# Reshaping an antibody against a nucleotide pyrophosphohydrolase

One tyrosine on a helix of our target, a nucleotide pyrophosphohydrolase from Bacillota, touches three loops of the starting antibody at once. That antibody is an Fv, the paired variable domains of a heavy chain (HC) and a light chain (LC). Every structure and outcome here is predicted by computer, and none is measured.

Target sequence: MDIKELLIMQKSFDRYLAAKQIGQSDNEKLDEWNRSVLDKKLLALSVEVGELANATRCFKYWSTKEDEGKERILDEFADVLHFLLSVANSLQFTSEDIEHAYIRKHSENYRRQAEGY

Starting Fv: VH: QVQLVESGGGVVRPGRSLRLSCAASGFTFSDFLMNWVRQAPGKGLEWVAYILRGSSLIYYRDSVKGRFTISRDDSKNTLYLQMNSLRTEDTAVYYCARLPDYLFPFINEEYSEAVWGLGTTVTVSS VL: DIVMTQSPLSLSVTPGEPASISCRSSQSLVSKHGASVVDWYLQKPGHSPQLLIYLVDFRASGVPDRFSGSGSGTEYTLKISRVEAEDVGVYYCMQKTGLTYTFGQGTKLEIK

Predicted starting complex, target first:
């Protein structure tokens, strides 16, 4: 499964949620509603990153307790991914946009490391 | 025309095996989650199993788990149900079904539709 | 497996009058992301089932607007605002929120 399929799956779910809020409508109106709540999606994403951090316990340098286990951590990671994809759809990014931007940034990071600055 | 046609039903003794087939046409079979649903004579509908696109996830009702195997051949647009260790309580009409897909319900109308075959009859008796 | 319990199991209705069929699930069908996956089907005598409602309250294509679905948590309802003679058959709810799917036992609707 590639990022294109993940974006399509997420768009379907985001439209479902929009339809629950504003009623059955054409896809253009459902997508418009999703764009209008981008601020709420960004807040939800930030919350889920916090939940992932809690599951790993990685920021708790004062504790020797083990994390919550792989299944739980992976579940929280998936929640973060869902909200990130939802944000990407609201910003109208295609899979090609995201892949291209990632490759550009990846190459830039190598050049910076090689230059030592 | 969107169509599902089941075959492979018959009369068998307990403990024997049957393999059901479902031929799909009129839609891109490989894109859809597919189901087997059964109905015993005079009884209600009972879900049996489903298989996701690409055979990525498979689930069975508890009473058939370990005895039945659902599979698909996307190159032949065919869904299968291998039924082993058949019991009298497995006697039913078996439907092949494309039900609303919860993964893609708002991508196009096909994912919000249901298509049922006419069913194939399995009778398990001694 | 999630148990779906329908009530009533049989319903006799005068044409033009409303009808209501309920399903209760053995556990909440609302996911942590707020989604609930419940379908309603009608099986007319001698026919394969046909879809009426999907995702709790979304009407399938070609289904008259006198059919509506509602519900949340463990309670789900199909309503017919004005029953017609063509509505005769057995109605099934089906939950698809769980990993395994489950039908209710069915509600037979007859014309009085």
């Amino acid at each position: 499964m590639d990022i294109k399929e993940l974006l399509i799956m997420q768009k379907s779910f985001d439209r479902y949620l929009a339809a629950k809020q504003i009623g059955q409508s054409d896809n253009e109106k459902l997508d418009e509603w999703n764009r209008s709540v981008l601020d709420k999606k960004l807040l939800a994403l930030s919350v889920e990153v916090g939940e992932l951090a809690n599951a790993t316990r990685c920021f708790k340098y004062w504790s020797t307790k083990e994390d919550e286990g792989k299944e739980r951590i992976l579940d929280e990671f998936a929640d973060v991914l869902h909200f990130l994809l939802s944000v990407a759809n609201s910003l109208q990014f295609t899979s090609e946009d995201i892949e291209h931007a990632y490759i550009r940034k990846h190459s830039e990071n190598y050049r910076r490391q090689a230059e030592g600055y | 025309q969107v169509q599902l046609v089941e075959s492979g039903g018959g009369v068998v003794r307990p403990g024997r095996s049957l393999r059901l087939s479902c031929a799909a046409s009129g839609f891109t079979f490989s894109d859809f989650l597919m189901n087997w649903v059964r109905q015993a004579p005079g009884k209600g509908l009972e879900w049996v199993a489903y298989i996701l696109r690409g055979s990525s996830l498979i689930y069975y009702r508890d009473s058939v788990k370990g005895r039945f195997t659902i599979s698909r051949d996307d190159s032949k647009n065919t869904l299968y149900l291998q039924m082993n260790s058949l019991r009298t309580e497995d006697t039913a009409v078996y439907y092949c079904a494309r039900l609303p897909d919860y993964l893609f319900p708002f991508i196009n109308e096909e994912y919000s539709e249901a298509v049922w075959g006419l069913g194939t009859t399995v009778t398990v008796s001694s | 497996d999630i148990v779906m319990t329908q009530s009533p199991l049989s319903l006799s209705v005068t044409p033009g009058e409303p009808a209501s069929i309920s399903c209760r699930s053995s556990q909440s069908l609302v996911s942590k992301h707020g989604a609930s996956v419940v379908d309603w089907y009608l099986q007319k005598p001698g026919h394969s089932p046909q879809l009426l409602i999907y995702l709790v309250d979304f009407r399938a294509s070609g289904v008259p607007d006198r059919f509506s679905g509602s519900g949340s948590g463990t309670e789900y309802t199909l309503k017919i605002s004005r029953v017609e003679a063509e509505d005769v058959g057995v109605y099934y709810c089906m939950q698809k929120t769980g990993l395994t799917y489950t039908f209710g036992q069915g509600t037979k609707l007859e014309i009085k």

Antibody residues carry an HC or LC label, and unlabelled residues belong to the target. Numbering runs sequentially along each chain.

The tyrosine is Tyr16, and the loops around it are CDR-H3, CDR-L1 and CDR-L2. CDR-H3 also covers Ile8, Met9 and Ser12, while salt bridges reach Glu5, Lys20, Asp75 and Asp79. Each mutant makes one substitution in the template, the best design so far, and is compared with it.

## HC P105V

HC Pro105, in CDR-H3, only grazes Ser12. With valine in its place, predicted affinity increases, and this mutant becomes the template.

The valine's backbone hydrogen-bonds to Ser12, and HC Phe106 now rests against that serine too, although LC Ser36 loses its backbone bond to Tyr16. Proline has no amide hydrogen and restricts the backbone, so removing it probably helps the loop settle against the helix.

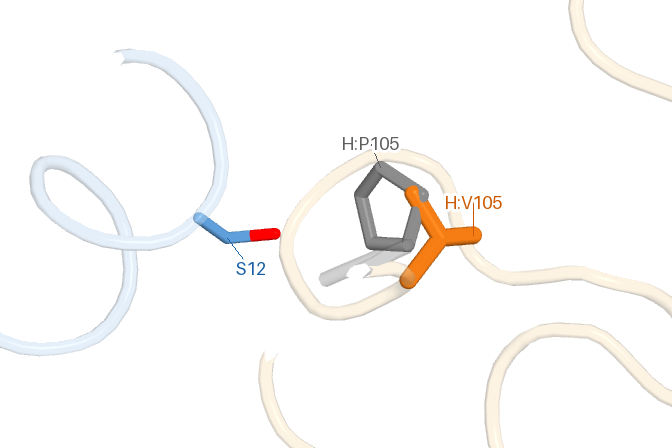
HC P105V beside Ser12, with the old side chain in gray, the new one in orange and the target in blue. Dashes in these pictures mark polar contacts in a single prediction; only those that persist from model to model count as bonds in the text.

## LC L55G

In CDR-L2, LC Leu55 leans on Tyr16, and glycine removes its side chain altogether. The mutant ranks better, so the substitution is carried forward.

The glycine's backbone forms hydrogen bonds with Tyr16 and Lys20. Elsewhere, HC Tyr102 meets Tyr16, LC His33 meets Phe83, and LC Lys32 gains a salt bridge to Glu48. The leucine may have been a spacer that prevented a closer fit.

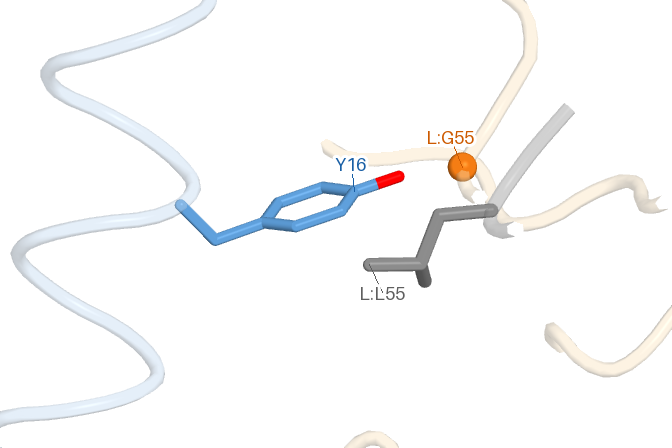
LC L55G next to Tyr16.

## HC F106I

HC Phe106 in CDR-H3 contacts Ser12, Arg15, Tyr16, Ala19 and Leu30, with backbone hydrogen bonds to Ser12, Arg15 and Asn27. Isoleucine here is predicted to diminish binding sharply, and the template stands.

The mutant cannot be placed reliably on the target, so its contacts are unknown. A smaller, branched side chain plausibly cannot cover the surface that the flat ring spans.

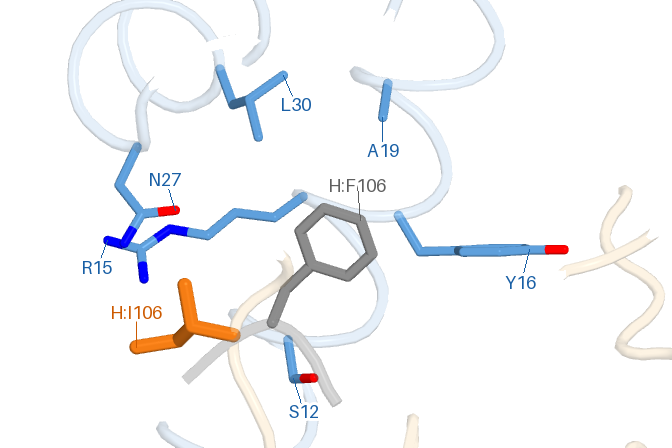
HC F106I among Ser12, Arg15, Tyr16, Ala19, Asn27 and Leu30.

## HC Y102H

This substitution puts histidine in place of HC Tyr102, a CDR-H3 residue lying against Tyr16. Predicted affinity is far lower.

The histidine leaves Tyr16 and merely brushes Ser12, while HC Phe104 loses touch with Glu5. Its smaller, more polar ring seems a poor partner for the target's tyrosine.

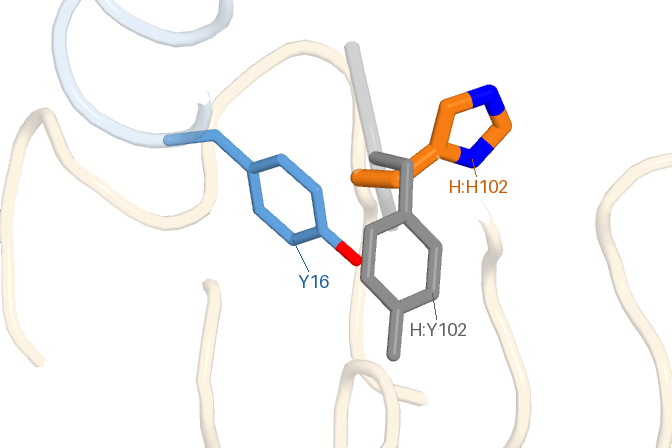
HC Y102H beside Tyr16.

## HC L103W

Next along the loop, HC Leu103 touches Met9. Changing it to tryptophan gives a mutant that ranks worse.

Tryptophan still reaches Met9, but both neighbours give something up: HC Tyr102 parts from Tyr16, and HC Phe104 from Glu5. The extra bulk probably nudges the loop out of position.

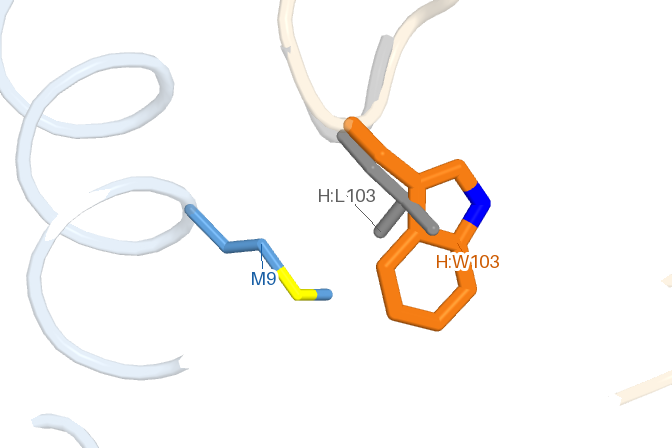
HC L103W with Met9.

## LC A35Y

LC Ala35 in CDR-L1 sits against Phe13 and Tyr16. When it becomes tyrosine, predicted affinity decreases.

The ring keeps Tyr16 but trades Phe13 for Leu17, and the backbone bond from LC Gly55 to Tyr16 disappears. The space beside these two target aromatics appears better suited to a methyl group than to another ring.

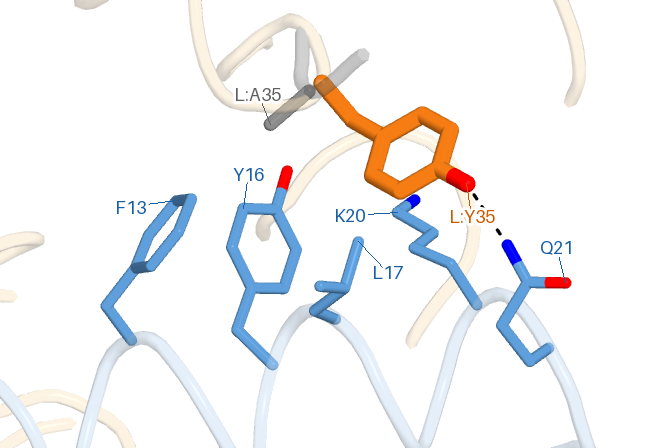
LC A35Y with Phe13, Tyr16, Leu17, Lys20 and Gln21.

## HC F104Y

HC Phe104 in CDR-H3 lies across Glu5, Ile8 and Met9, and tyrosine adds a hydroxyl to its ring. Predicted affinity is about the same, so the template keeps phenylalanine.

The tyrosine hydrogen-bonds to Glu5 while still covering Ile8 and Met9. LC His33 gains a hydrogen bond to Asp79, and LC Gly55 loses its bond to Tyr16. These changes may cancel, and a new hydrogen bond often adds little when it replaces bonds to water.

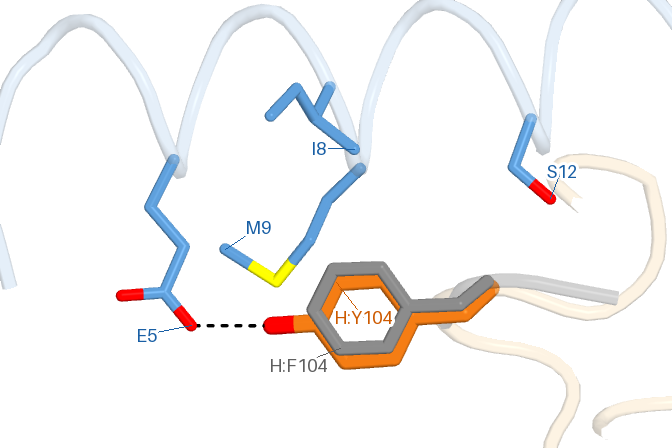
HC F104Y near Glu5, Ile8, Met9 and Ser12.

## LC F58W

In CDR-L2, LC Phe58 touches Tyr16, Ala19, Lys20 and Gln24. Enlarging it to tryptophan is predicted to diminish binding.

The bigger ring retains Ala19 and Gln24 but loses Tyr16 and Lys20, and HC Tyr102 also comes off Tyr16. New hydrogen bonds link LC His33 to Asp79 and the LC Asp57 backbone to Gln24, but they apparently cannot make up for looser packing around Tyr16.

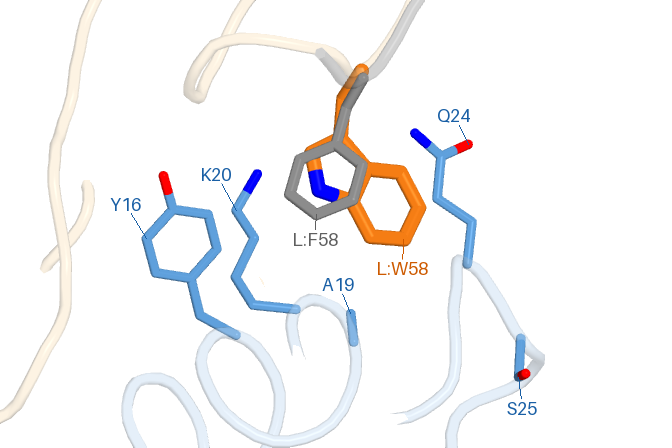
LC F58W among Tyr16, Ala19, Lys20, Gln24 and Ser25.

## HC R53F

HC Arg53 in CDR-H2 forms a salt bridge with Glu5. With an uncharged phenylalanine there, the mutant ranks roughly level with the template and is not adopted.

The ring finds Met1 instead, while HC Phe104 loses Glu5 and LC Gly55 loses its bond to Tyr16. Either the salt bridge contributes little, or the new nonpolar contact offsets the losses.

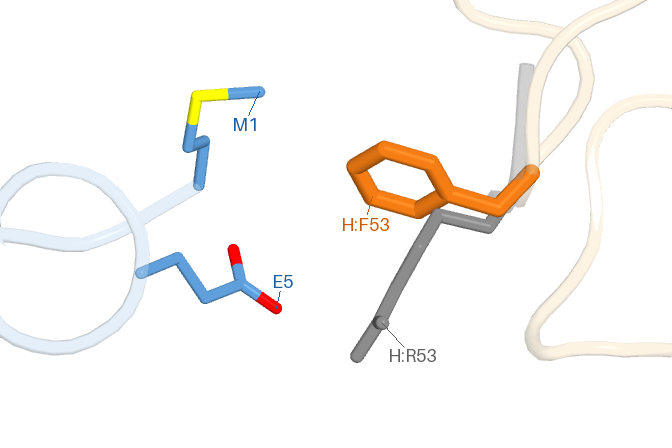
HC R53F with Met1 and Glu5.

## LC V37E

LC Val37 in CDR-L1 makes only glancing contact with Tyr16. Substituting glutamate sends predicted affinity much lower.

The glutamate finds no stable partner on the target. Tyr16 loses its contacts with HC Tyr102 and LC Gly55, and the HC Phe106 backbone lets go of Asn27. Valine may support the surrounding loops from a position that accommodates a charge poorly.

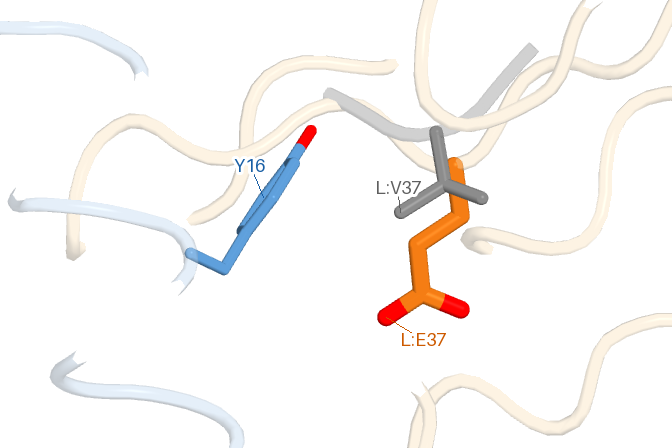
LC V37E near Tyr16.

## HC I107L

HC Ile107 in CDR-H3 rests on Ile8 and Ser12. Leucine has the same atoms, with the branch one carbon farther out. This mutant ranks far worse.

Leucine holds on to Ile8 alone. HC Phe106 also stops packing against Ser12, although HC Phe104 gains a backbone bond to it. The fit around this small serine seems to depend on exact shape as well as hydrophobicity.

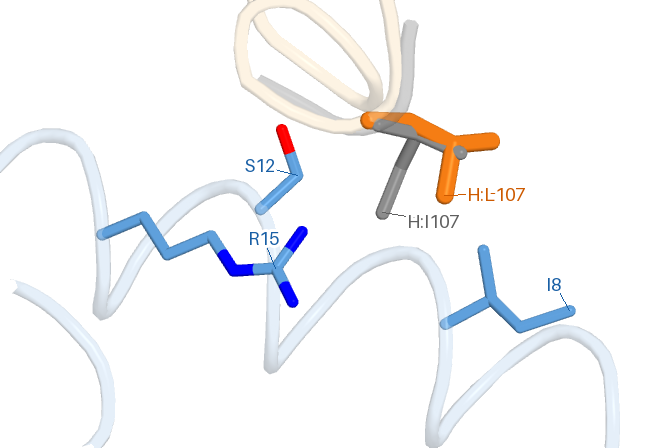
HC I107L beside Ile8, Ser12 and Arg15.

## HC F104L

Back at HC Phe104, the ring over Glu5, Ile8 and Met9 is exchanged for leucine. Predicted affinity decreases steeply.

Leucine reaches only Met9. HC Leu103 gains a backbone bond to Ser12, but HC Tyr102 leaves Tyr16, and LC Lys32 ends up near the similarly charged Arg72. Since tyrosine is tolerated here, the position probably needs the breadth of an aromatic ring.

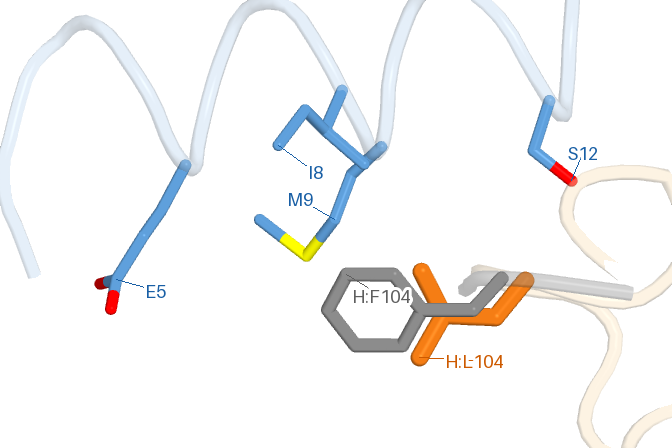
HC F104L near Glu5, Ile8, Met9 and Ser12.

## LC Y54H

LC Tyr54, a framework residue just before CDR-L2, scarcely reaches Gln24. The histidine mutant ranks much worse than the template.

Histidine makes no lasting target contact, LC Gly55 loses its bond to Tyr16, and HC Phe104 slips off Glu5. The faint direct contact hardly explains so large an effect, so the tyrosine may help hold nearby loops in place.

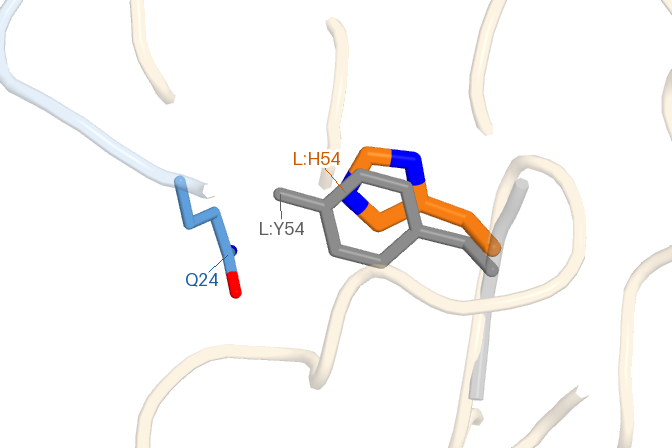
LC Y54H next to Gln24.

## LC F58N

This time LC Phe58, which spans Tyr16, Ala19, Lys20 and Gln24, becomes a small, polar asparagine. The change is predicted to diminish binding greatly.

The modelled complex is too uncertain to show contacts. Taken with the tryptophan mutant, the result suggests that phenylalanine offers enough nonpolar surface for this patch without crowding it.

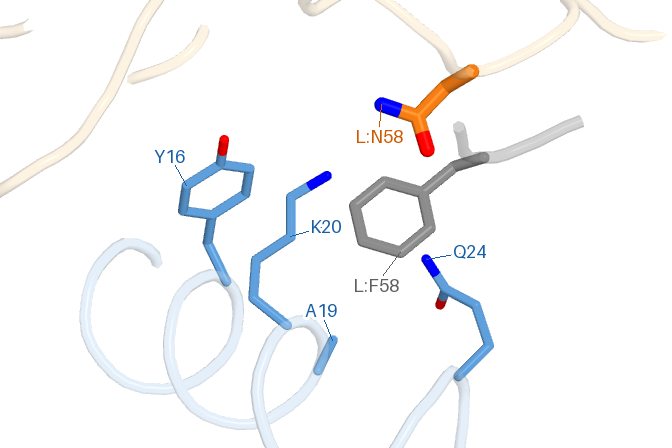
LC F58N among Tyr16, Ala19, Lys20 and Gln24.

## HC L103N

HC Leu103, the CDR-H3 residue against Met9, also gets an asparagine. Predicted affinity is higher, and the mutant becomes the template.

Asparagine touches Met9 just as leucine does, so the contacts do not explain the gain. Given that tryptophan ranks worse, a compact, polar side chain may better suit the loop's shape or its exposure to water.

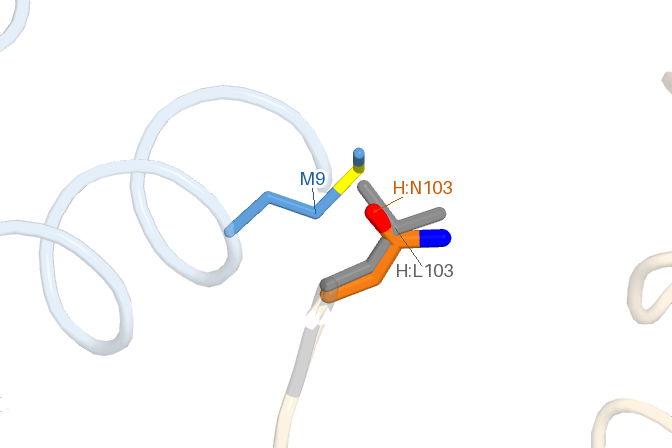
HC L103N with Met9.

## The design with HC P105V, HC L103N and LC L55G

The best design overall carries these three substitutions and ranks far better than the starting Fv. Its interface is predicted with moderate confidence.

Final Fv: VH: QVQLVESGGGVVRPGRSLRLSCAASGFTFSDFLMNWVRQAPGKGLEWVAYILRGSSLIYYRDSVKGRFTISRDDSKNTLYLQMNSLRTEDTAVYYCARLPDYNFVFINEEYSEAVWGLGTTVTVSS VL: DIVMTQSPLSLSVTPGEPASISCRSSQSLVSKHGASVVDWYLQKPGHSPQLLIYGVDFRASGVPDRFSGSGSGTEYTLKISRVEAEDVGVYYCMQKTGLTYTFGQGTKLEIK

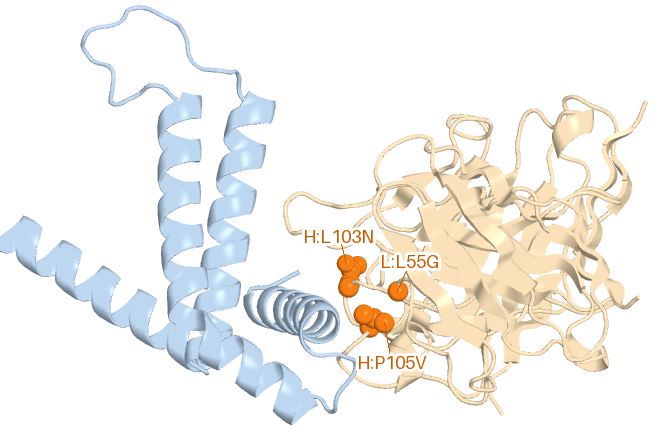
The whole final complex, with the target in pale blue, the Fv in pale orange and the side chains that differ from the start as orange spheres.

## What this target wants from a binder

The predictions favor a close fit around Tyr16. Aromatic rings at HC Tyr102, HC Phe106 and LC Phe58 enclose it, while the small LC Ala35 and LC Gly55 appear to leave it room. Along Ile8, Met9 and Ser12, they favor phenylalanine or tyrosine at HC 104, isoleucine at HC 107, valine over proline at HC 105, and asparagine over larger hydrophobic residues at HC 103.

Salt bridges complete the modelled interface: LC Lys32 with Glu48 and Asp79, LC Asp57 with Lys20, and HC Arg53 with Glu5. Only the last is probed directly, and phenylalanine replaces the arginine with little predicted change.

The predictions argue against shrinking the central aromatics, adding bulk at HC 103, LC 35 or LC 58, and giving up packing on Tyr16 for hydrogen bonds elsewhere. They also favor keeping LC Val37 and LC Tyr54, where a charge and a smaller ring, respectively, carry large predicted costs despite little direct contact with the target.